The target is a Streptococcus phosphoglucomutase (possibly a single domain of it), an enzyme that interconverts glucose 1-phosphate and glucose 6-phosphate. The site spans a largely hydrophobic helical surface and neighbouring strands that carry both charged and nonpolar residues.

Target sequence: MLGFEESFGYLIKPFVRDKDAIQAVLIVAEIAAYYRSRGMTLADGIEEIYKQYGYFAEKTISVTLSGVDGAAEIKKIMDKFRGNAPKQFNKTDIAKTEDFLEQTATTADGVEKLTTPPSNVLKYILADDSWFAVRPSGTEPKIKFYIATVGSSEADAKEKIANIEAEINAFVG

The binder is a 114-residue nanobody, starting as: QVQLQESGGGLVQAGGSLRLSCAASGSIRPFLSAGWYRQAPGKQREFVAISVLVATTYAGSVKGRFTISRDNAKNTVYLQMNSLEPEDTAVYYCNVARYELSYWGQGTQVTVSA

Structure prediction before any mutation:
Amino acid sequence: MLGFEESFGYLIKPFVRDKDAIQAVLIVAEIAAYYRSRGMTLADGIEEIYKQYGYFAEKTISVTLSGVDGAAEIKKIMDKFRGNAPKQFNKTDIAKTEDFLEQTATTADGVEKLTTPPSNVLKYILADDSWFAVRPSGTEPKIKFYIATVGSSEADAKEKIANIEAEINAFVG
Amino acid sequence: QVQLQESGGGLVQAGGSLRLSCAASGSIRPFLSAGWYRQAPGKQREFVAISVLVATTYAGSVKGRFTISRDNAKNTVYLQMNSLEPEDTAVYYCNVARYELSYWGQGTQVTVSA
Repeated sequence: MLGFEESFGYLIKPFVRDKDAIQAVLIVAEIAAYYRSRGMTLADGIEEIYKQYGYFAEKTISVTLSGVDGAAEIKKIMDKFRGNAPKQFNKTDIAKTEDFLEQTATTADGVEKLTTPPSNVLKYILADDSWFAVRPSGTEPKIKFYIATVGSSEADAKEKIANIEAEINAFVG
Repeated sequence: QVQLQESGGGLVQAGGSLRLSCAASGSIRPFLSAGWYRQAPGKQREFVAISVLVATTYAGSVKGRFTISRDNAKNTVYLQMNSLEPEDTAVYYCNVARYELSYWGQGTQVTVSA
């Protein structure tokens, strides 16, 4: 059942971060039993979930900065995102921007305050529930980008990742 | 674009009942998980109940008294709270999630008087 938990990891990830690990295991077991009792394989169950809730894909990109002062280059890139980010990625509007350093969440309805401790992270949530986050390393001259997409098919979700990745790379230069 | 609207909170006497609702708008797809959390003054937010697909689980302190349910067609999650006790007094928060992306409501006050 270990491969089963990896396949369902996306489904329970928010719950695991906010809940008792024992309760998370019970939830996964109950879901597995449900599909088993209906004579469905685990693969059949996962496909049914994807058809109903959308196909999920994710990718992490790590960009190493080669300038003389990596900290200054990191700041320049983060300032560029904060000051001049595109309004769309993958031809999809940004619905919400979370700036964890300025502690703001910005939507078309205005700006709200975030209450988490400040960190130098930006998160862009797209109108189709895809998102990406920008997190510089505190110790290395690197910036990490976390991309997650939701699509109408596995191929669609992966295509969205590729498009967002290409646009991030072009924006960063 | 996803917005959560909570309702159903208020003042109730001990032993009474309330039904909380959390309606999500701005998305046509249902959420994989939906749940309720609560925070009393001076305390940390704590888990109350969660629904993940067909599975549900509850905090021990509310099991048998509270029931979570969902209507995916309306993109709404409910919390039926029966046999309320003063210790249930808190701001109740809705949380919904699609894979790794989650959204929180602004909270609704529940006050249970002796």

Numbering is sequential along each chain, not by an antibody scheme. All structures, and the effects of all substitutions, come from computational prediction rather than measurement. Each step alters the binder's parent sequence, the best design so far.

## Step 1

Is the Y58->T, Y103->V variant predicted to bind more tightly than the starting design?

Result: No, far more weakly, and it cannot be placed reliably. In the parent, Y58 (CDR2) only grazes target Q23, while Y103 (CDR3) hydrogen-bonds to target D129. Valine has no hydroxyl for that bond, which may explain the decline.

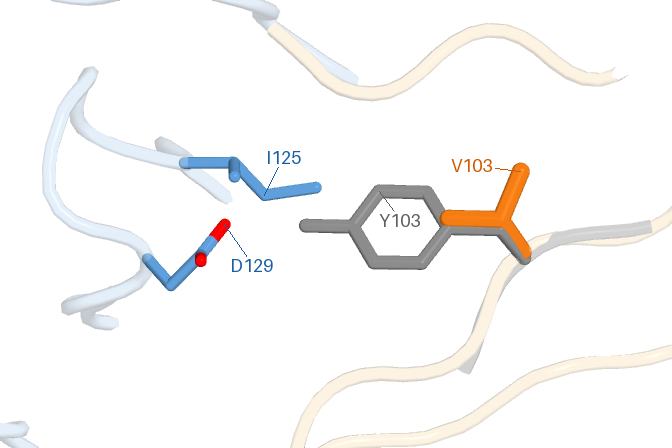
Y103->V overlaid on the parent's pose near target I125 and D129, with the old side chain gray, the new one orange and target residues blue. Only one of the repeated predictions is pictured each time, with dashes for its possible hydrogen bonds; the discussion ignores those that don't recur across predictions.

## Step 2

Is the prediction for L53->V with T57->S better, worse or a tie?

Result: Better, and this becomes the parent sequence. In CDR2, the smaller V53 keeps leucine's hydrophobic contacts with target I31, I49 and Y53, while S57 leaves target I27 and skims Q23. Binder E100 gains a backbone hydrogen bond to target D129 and contact with W131, so trimming CDR2 may let CDR3 settle more closely.

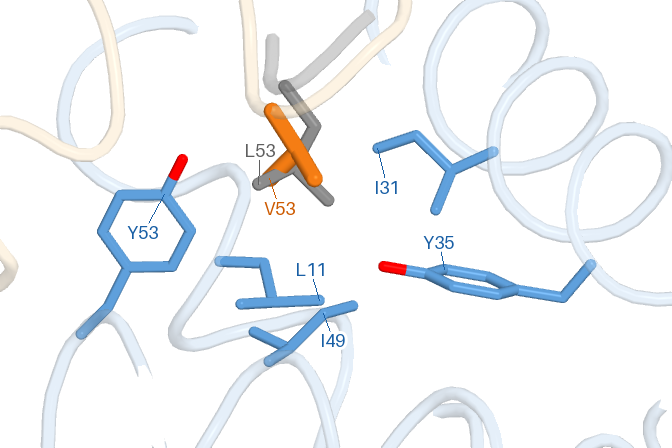
L53->V among target I31, I49 and Y53.

## Step 3

Is predicted complex formation favoured or disfavoured by L32->W with Y99->D?

Result: Strongly disfavoured, with no dependable pose. The parent's L32 (CDR1) rests against target L11 and Y53, while Y99 (CDR3) contacts these and others, including F56 and D129, and hydrogen-bonds to the G54 backbone. Tryptophan may be too bulky, and aspartate may repel target D129.

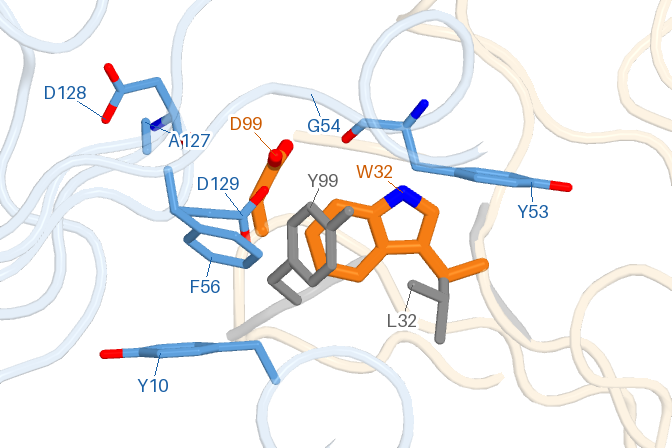
Y99->D and L32->W overlaid on the parent's pose near target Y53, F56 and D129.

## Step 4

True or false: R98->K with E100->D is predicted to favour binding.

Result: False; it is about the same, and the parent stays. In CDR3, K98 keeps the salt bridge to target D129 but loses the hydrogen bond to the A127 backbone. D100 still pairs with target K13, loses K123 and gains a hydrogen bond to W131. Preserving both charges may be what keeps the result level.

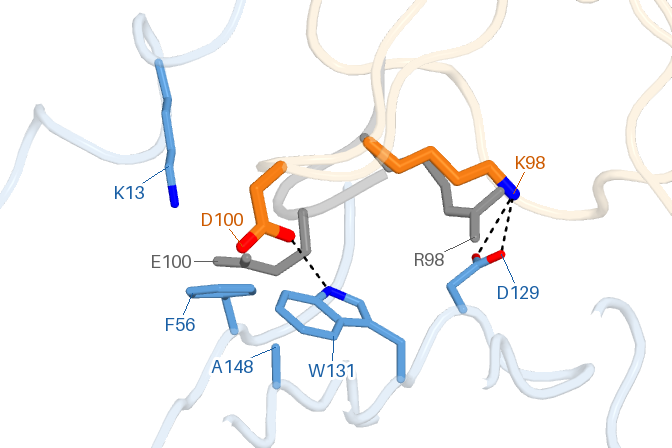
E100->D and R98->K near target K13, D129 and W131, with the parent overlaid on the new pose.

## Step 5

What is the predicted binding verdict on R98->H with L101->Y?

Result: Unfavourable: weaker binding. Histidine, usually uncharged, hydrogen-bonds to the backbone of target Y53 but forms no salt bridge with D129. In CDR3, Y101 keeps target I125 but loses leucine's contacts with A95 and A127 and its backbone hydrogen bond to D129. Either loss could be responsible.

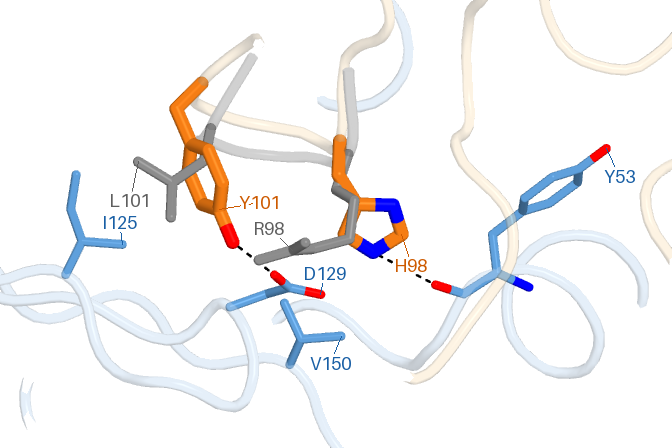
L101->Y and R98->H near target Y53, I125 and D129, with the parent overlaid on the new pose.

## Step 6

Is the I50->N, V53->P variant predicted to bind more tightly than the parent?

Result: No, far more weakly. In CDR2, polar N50 hardly reaches target F15, which isoleucine lay against. P53 keeps target Y53 but loses I31 and I49. Both substitutions give up hydrophobic contact, the likely cost.

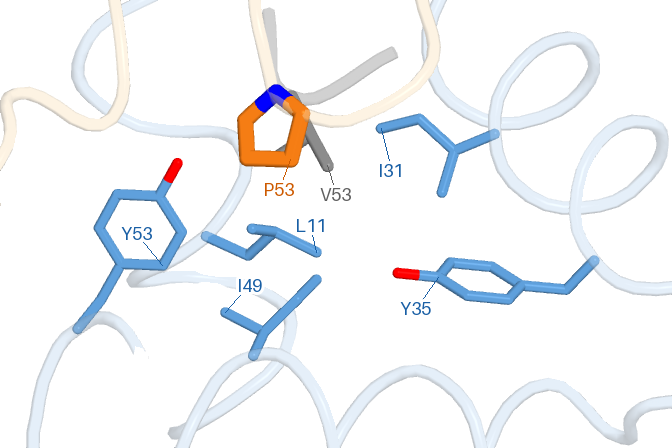
V53->P near target I31, I49 and Y53.

## Step 7

Is the prediction for L32->I with L101->F better, worse or a tie?

Result: Worse. I32 keeps leucine's contacts with target L11 and Y53. F101, like Y101, loses target A95, A127 and the backbone hydrogen bond to D129, suggesting that a ring fits poorly here. Binder R29 also loses its salt bridge to D129.

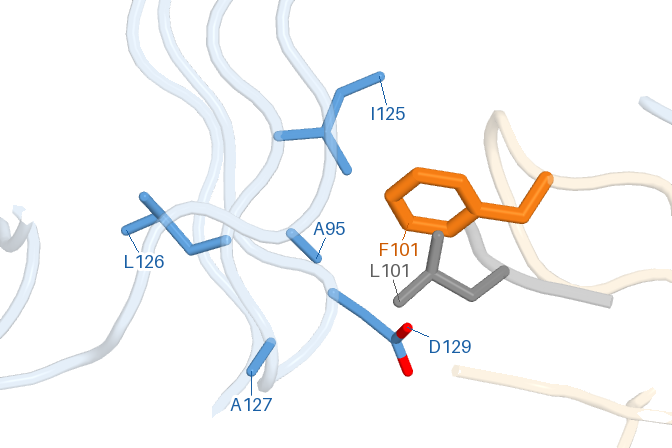
L101->F near target A95, I125, A127 and D129.

## Step 8

Is predicted complex formation favoured or disfavoured by V54->T with Y99->F?

Result: Disfavoured. In CDR2, the more polar T54 keeps target Y34 but loses I31. Lacking tyrosine's hydroxyl, F99 loses the hydrogen bond to the target G54 backbone, and it also leaves F56. Both substitutions may contribute.

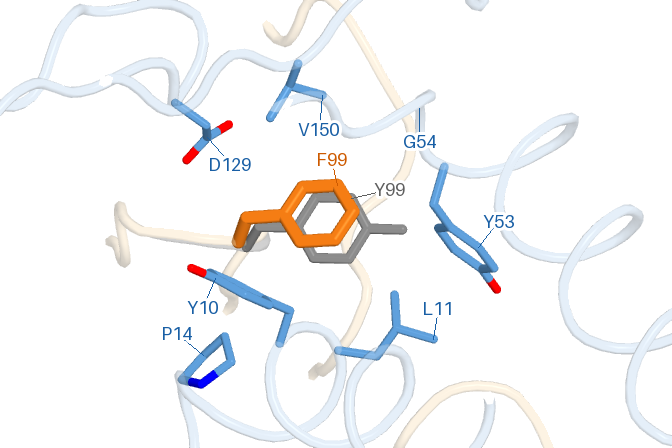
Y99->F near target L11, Y53 and G54.

## Step 9

True or false: R29->M with P30->I is predicted to favour binding.

Result: False; it is strongly disfavoured, and no trustworthy pose emerges. In the parent's CDR1, R29 forms a salt bridge with target D129 and hydrogen-bonds to the Y53 and D128 backbones, while P30 leans on Y53. Methionine cannot replace those polar bonds, and removing proline may loosen the loop.

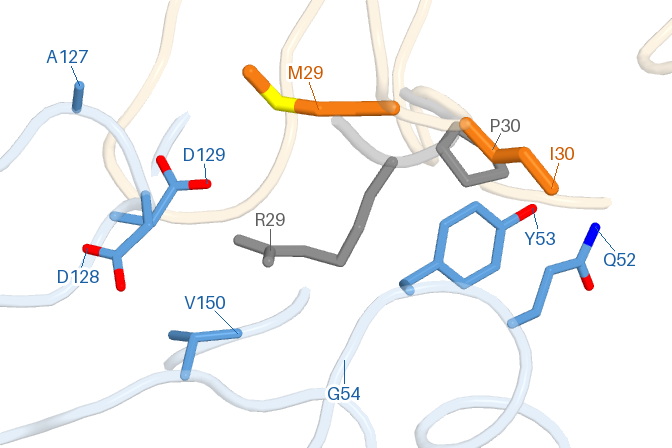
R29->M and P30->I overlaid on the parent's pose near target Y53, D128 and D129.

## Step 10

What is the predicted binding verdict on V52->Y with T56->K?

Result: Indifferent: no real change, so the parent stays. In CDR2, Y52 keeps target I27, adds F15 and hydrogen-bonds to the L11 backbone. Position 56, previously just brushing target E30, now bonds to it through the binder's backbone. Binder L32 loses target L11, perhaps offsetting these gains.

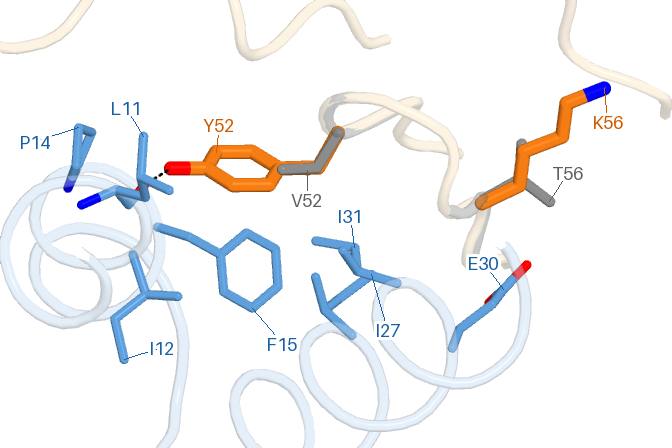
V52->Y and T56->K near target L11, F15, I27 and E30.

## Step 11

Is the I28->L, Y99->F variant predicted to bind more tightly than the parent?

Result: No, more weakly. In CDR1, L28 loses isoleucine's contact with target D128, and neighbouring R29 loses its salt bridge to D129. F99 again lacks the bond to target G54, and also leaves L11, Y53 and F56. A ring here probably benefits from a hydroxyl anchor.

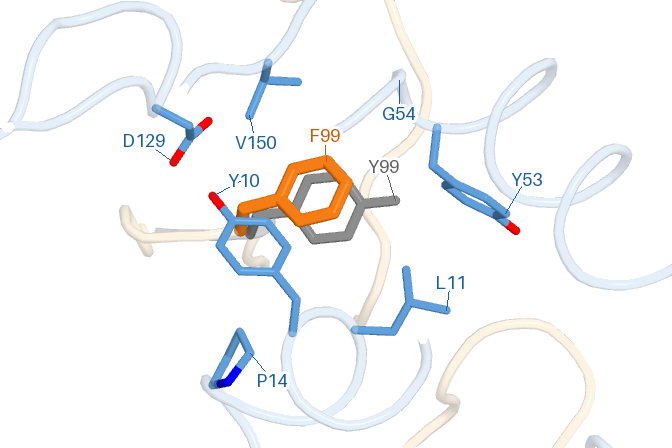
Y99->F near target Y10, G54 and V150.

## Step 12

Is the prediction for R29->N with T56->S better, worse or a tie?

Result: Worse. Short, neutral N29 only grazes target Q52, giving up arginine's salt bridge and hydrogen bonds. Position 56 stays marginal, near target I27 and E30, so losing arginine is the likelier cause.

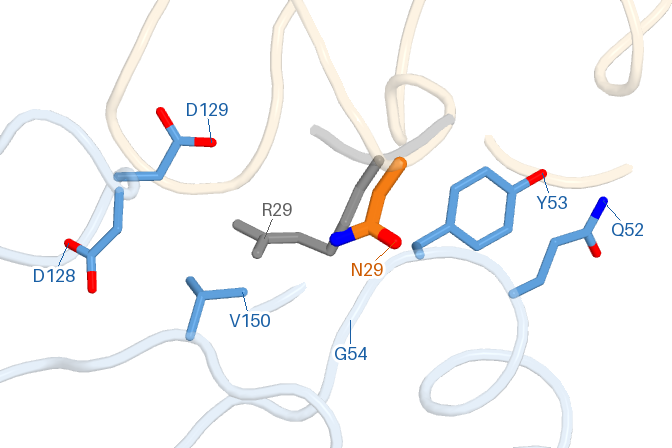
R29->N near target Q52, Y53, D128 and D129.

## Step 13

Is predicted complex formation favoured or disfavoured by L32->I with Y99->N?

Result: Favoured, and this becomes the parent sequence. N99 gives up the ring's contacts with target Y10, L11, Y53 and G54, but keeps F56 and V150 and adds A148. It hydrogen-bonds to the target D129 backbone and, through its own backbone, to W131. I32 moves from target L11 to F56, and binder R29 now bonds to the target G151 backbone.

A small neutral amide seems to suit these strands. However, L32->I behaves differently here than in step 7, so the gain may need both substitutions.

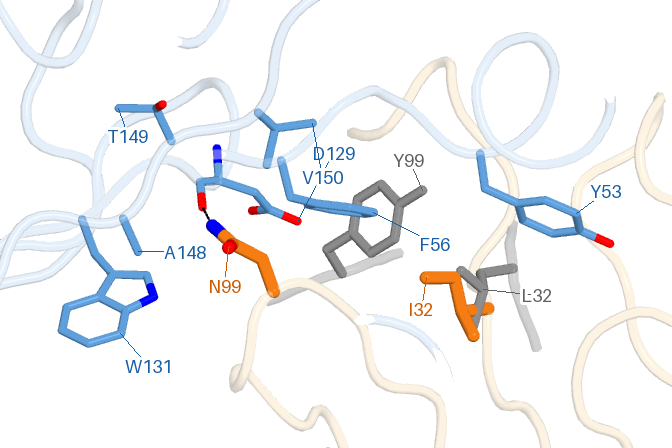
Y99->N and L32->I near target Y53, F56, D129 and W131.

## Step 14

True or false: S33->G with A55->T is predicted to favour binding.

Result: False; it is strongly disfavoured. S33 (CDR1) has no stable contact, and glycine only skims target F15. T55 (CDR2) keeps target E30 but trades I27 for I31. These modest changes do not explain so large a drop, though glycine may make CDR1 too flexible.

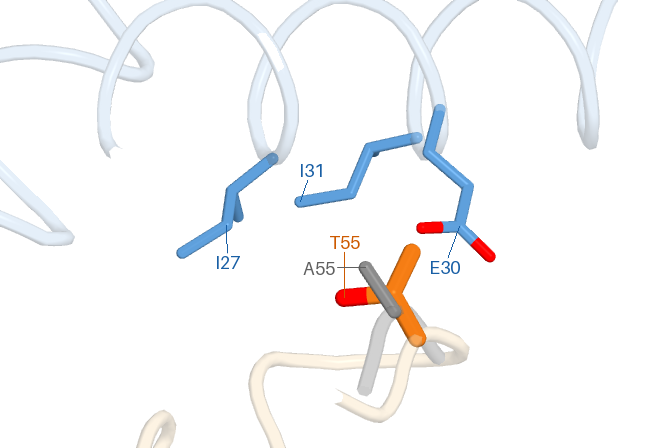
A55->T near target I27, E30 and I31.

## Step 15

What is the predicted binding verdict on R29->H with A55->P?

Result: Unfavourable: much weaker binding, in a shifted pose. H29 leaves target V150 and G151 for F56 and D129. P55 leaves target I27 and E30 for I31, Y34 and Y35, and binder V52 and V53 lose helical contacts. Proline may distort CDR2.

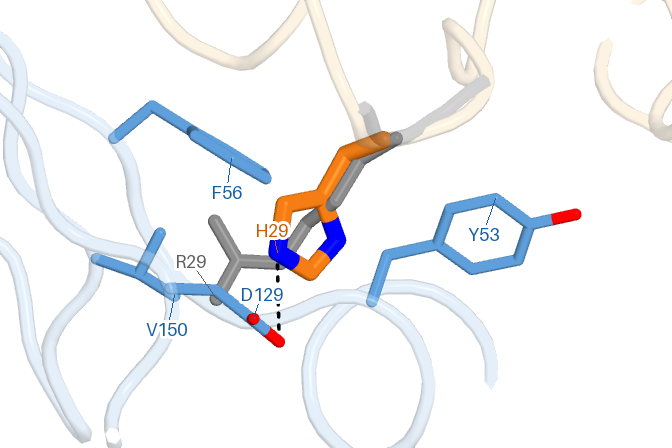
R29->H near target F56, D129 and V150, with the parent overlaid on the new pose.

## Step 16

Is the R29->S, L101->T variant predicted to bind more tightly than the parent?

Result: No, far more weakly, with no reliable placement. In the parent, R29 reaches target V150 and G151, and L101 lies against I125, D129 and W131. Both replacements are probably too short to keep those contacts.

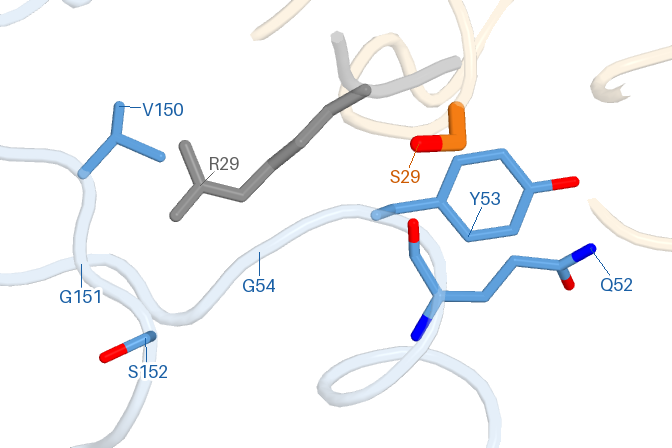
R29->S overlaid on the parent's pose near target V150 and G151.

## Step 17

Is the prediction for I50->R with N99->T better, worse or a tie?

Result: Worse, and the pose moves. Charged R50 loses target F15 and finds no lasting partner. T99 keeps target F56 and bonds to D129 through its own backbone, but loses A148, V150 and the bond to W131. Either substitution could be the cause.

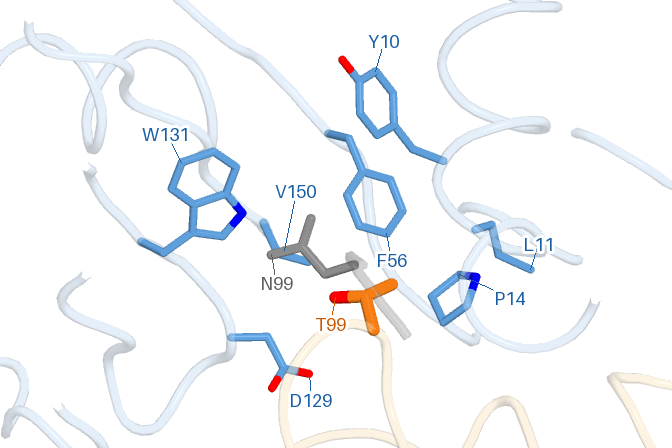
N99->T near target F56, D129, W131 and V150.

## What the predictions favour

The best design, from step 13, carries L32->I, L53->V, T57->S and Y99->N. It is predicted to bind far better than the starting design, with a confidently modelled interface.

Final sequence: QVQLQESGGGLVQAGGSLRLSCAASGSIRPFISAGWYRQAPGKQREFVAISVVVATSYAGSVKGRFTISRDNAKNTVYLQMNSLEPEDTAVYYCNVARNELSYWGQGTQVTVSA

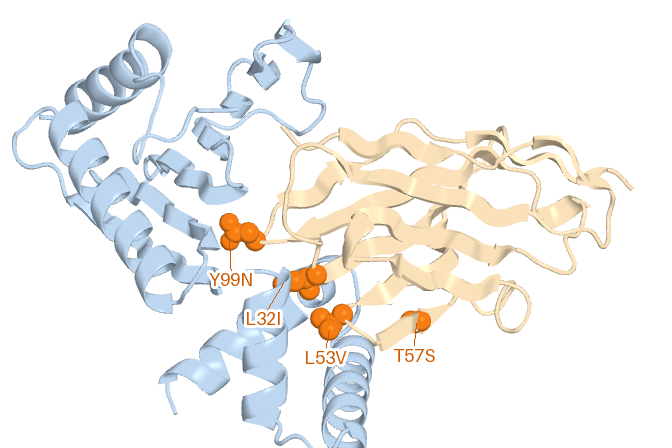
The final complex, with the target pale blue, the binder pale orange and side chains that differ from the start as orange spheres.

Substitutions always come in pairs here, so single-position preferences are inferences. On the helices, the predictions favour compact nonpolar binder residues: I50 against target F15, V53 and V54 around target I31, A55 against target I27, and P30 and I32 against target Y53. Position 52 appears to tolerate a ring.

On the strands, they favour a small neutral amide at binder 99, alongside I32, and leucine at 101. They also favour a positive charge at 98 and a hydrogen-bond donor at 103, both facing target D129, and an acid at 100 facing target K13. Binder R29 appears worth keeping for its reach, since every variant replacing it fares worse.

The predictions argue against polar residues at binder 50 and 54, proline at 53 or 55, tryptophan at 32, aspartate or phenylalanine at 99, and rings at 101.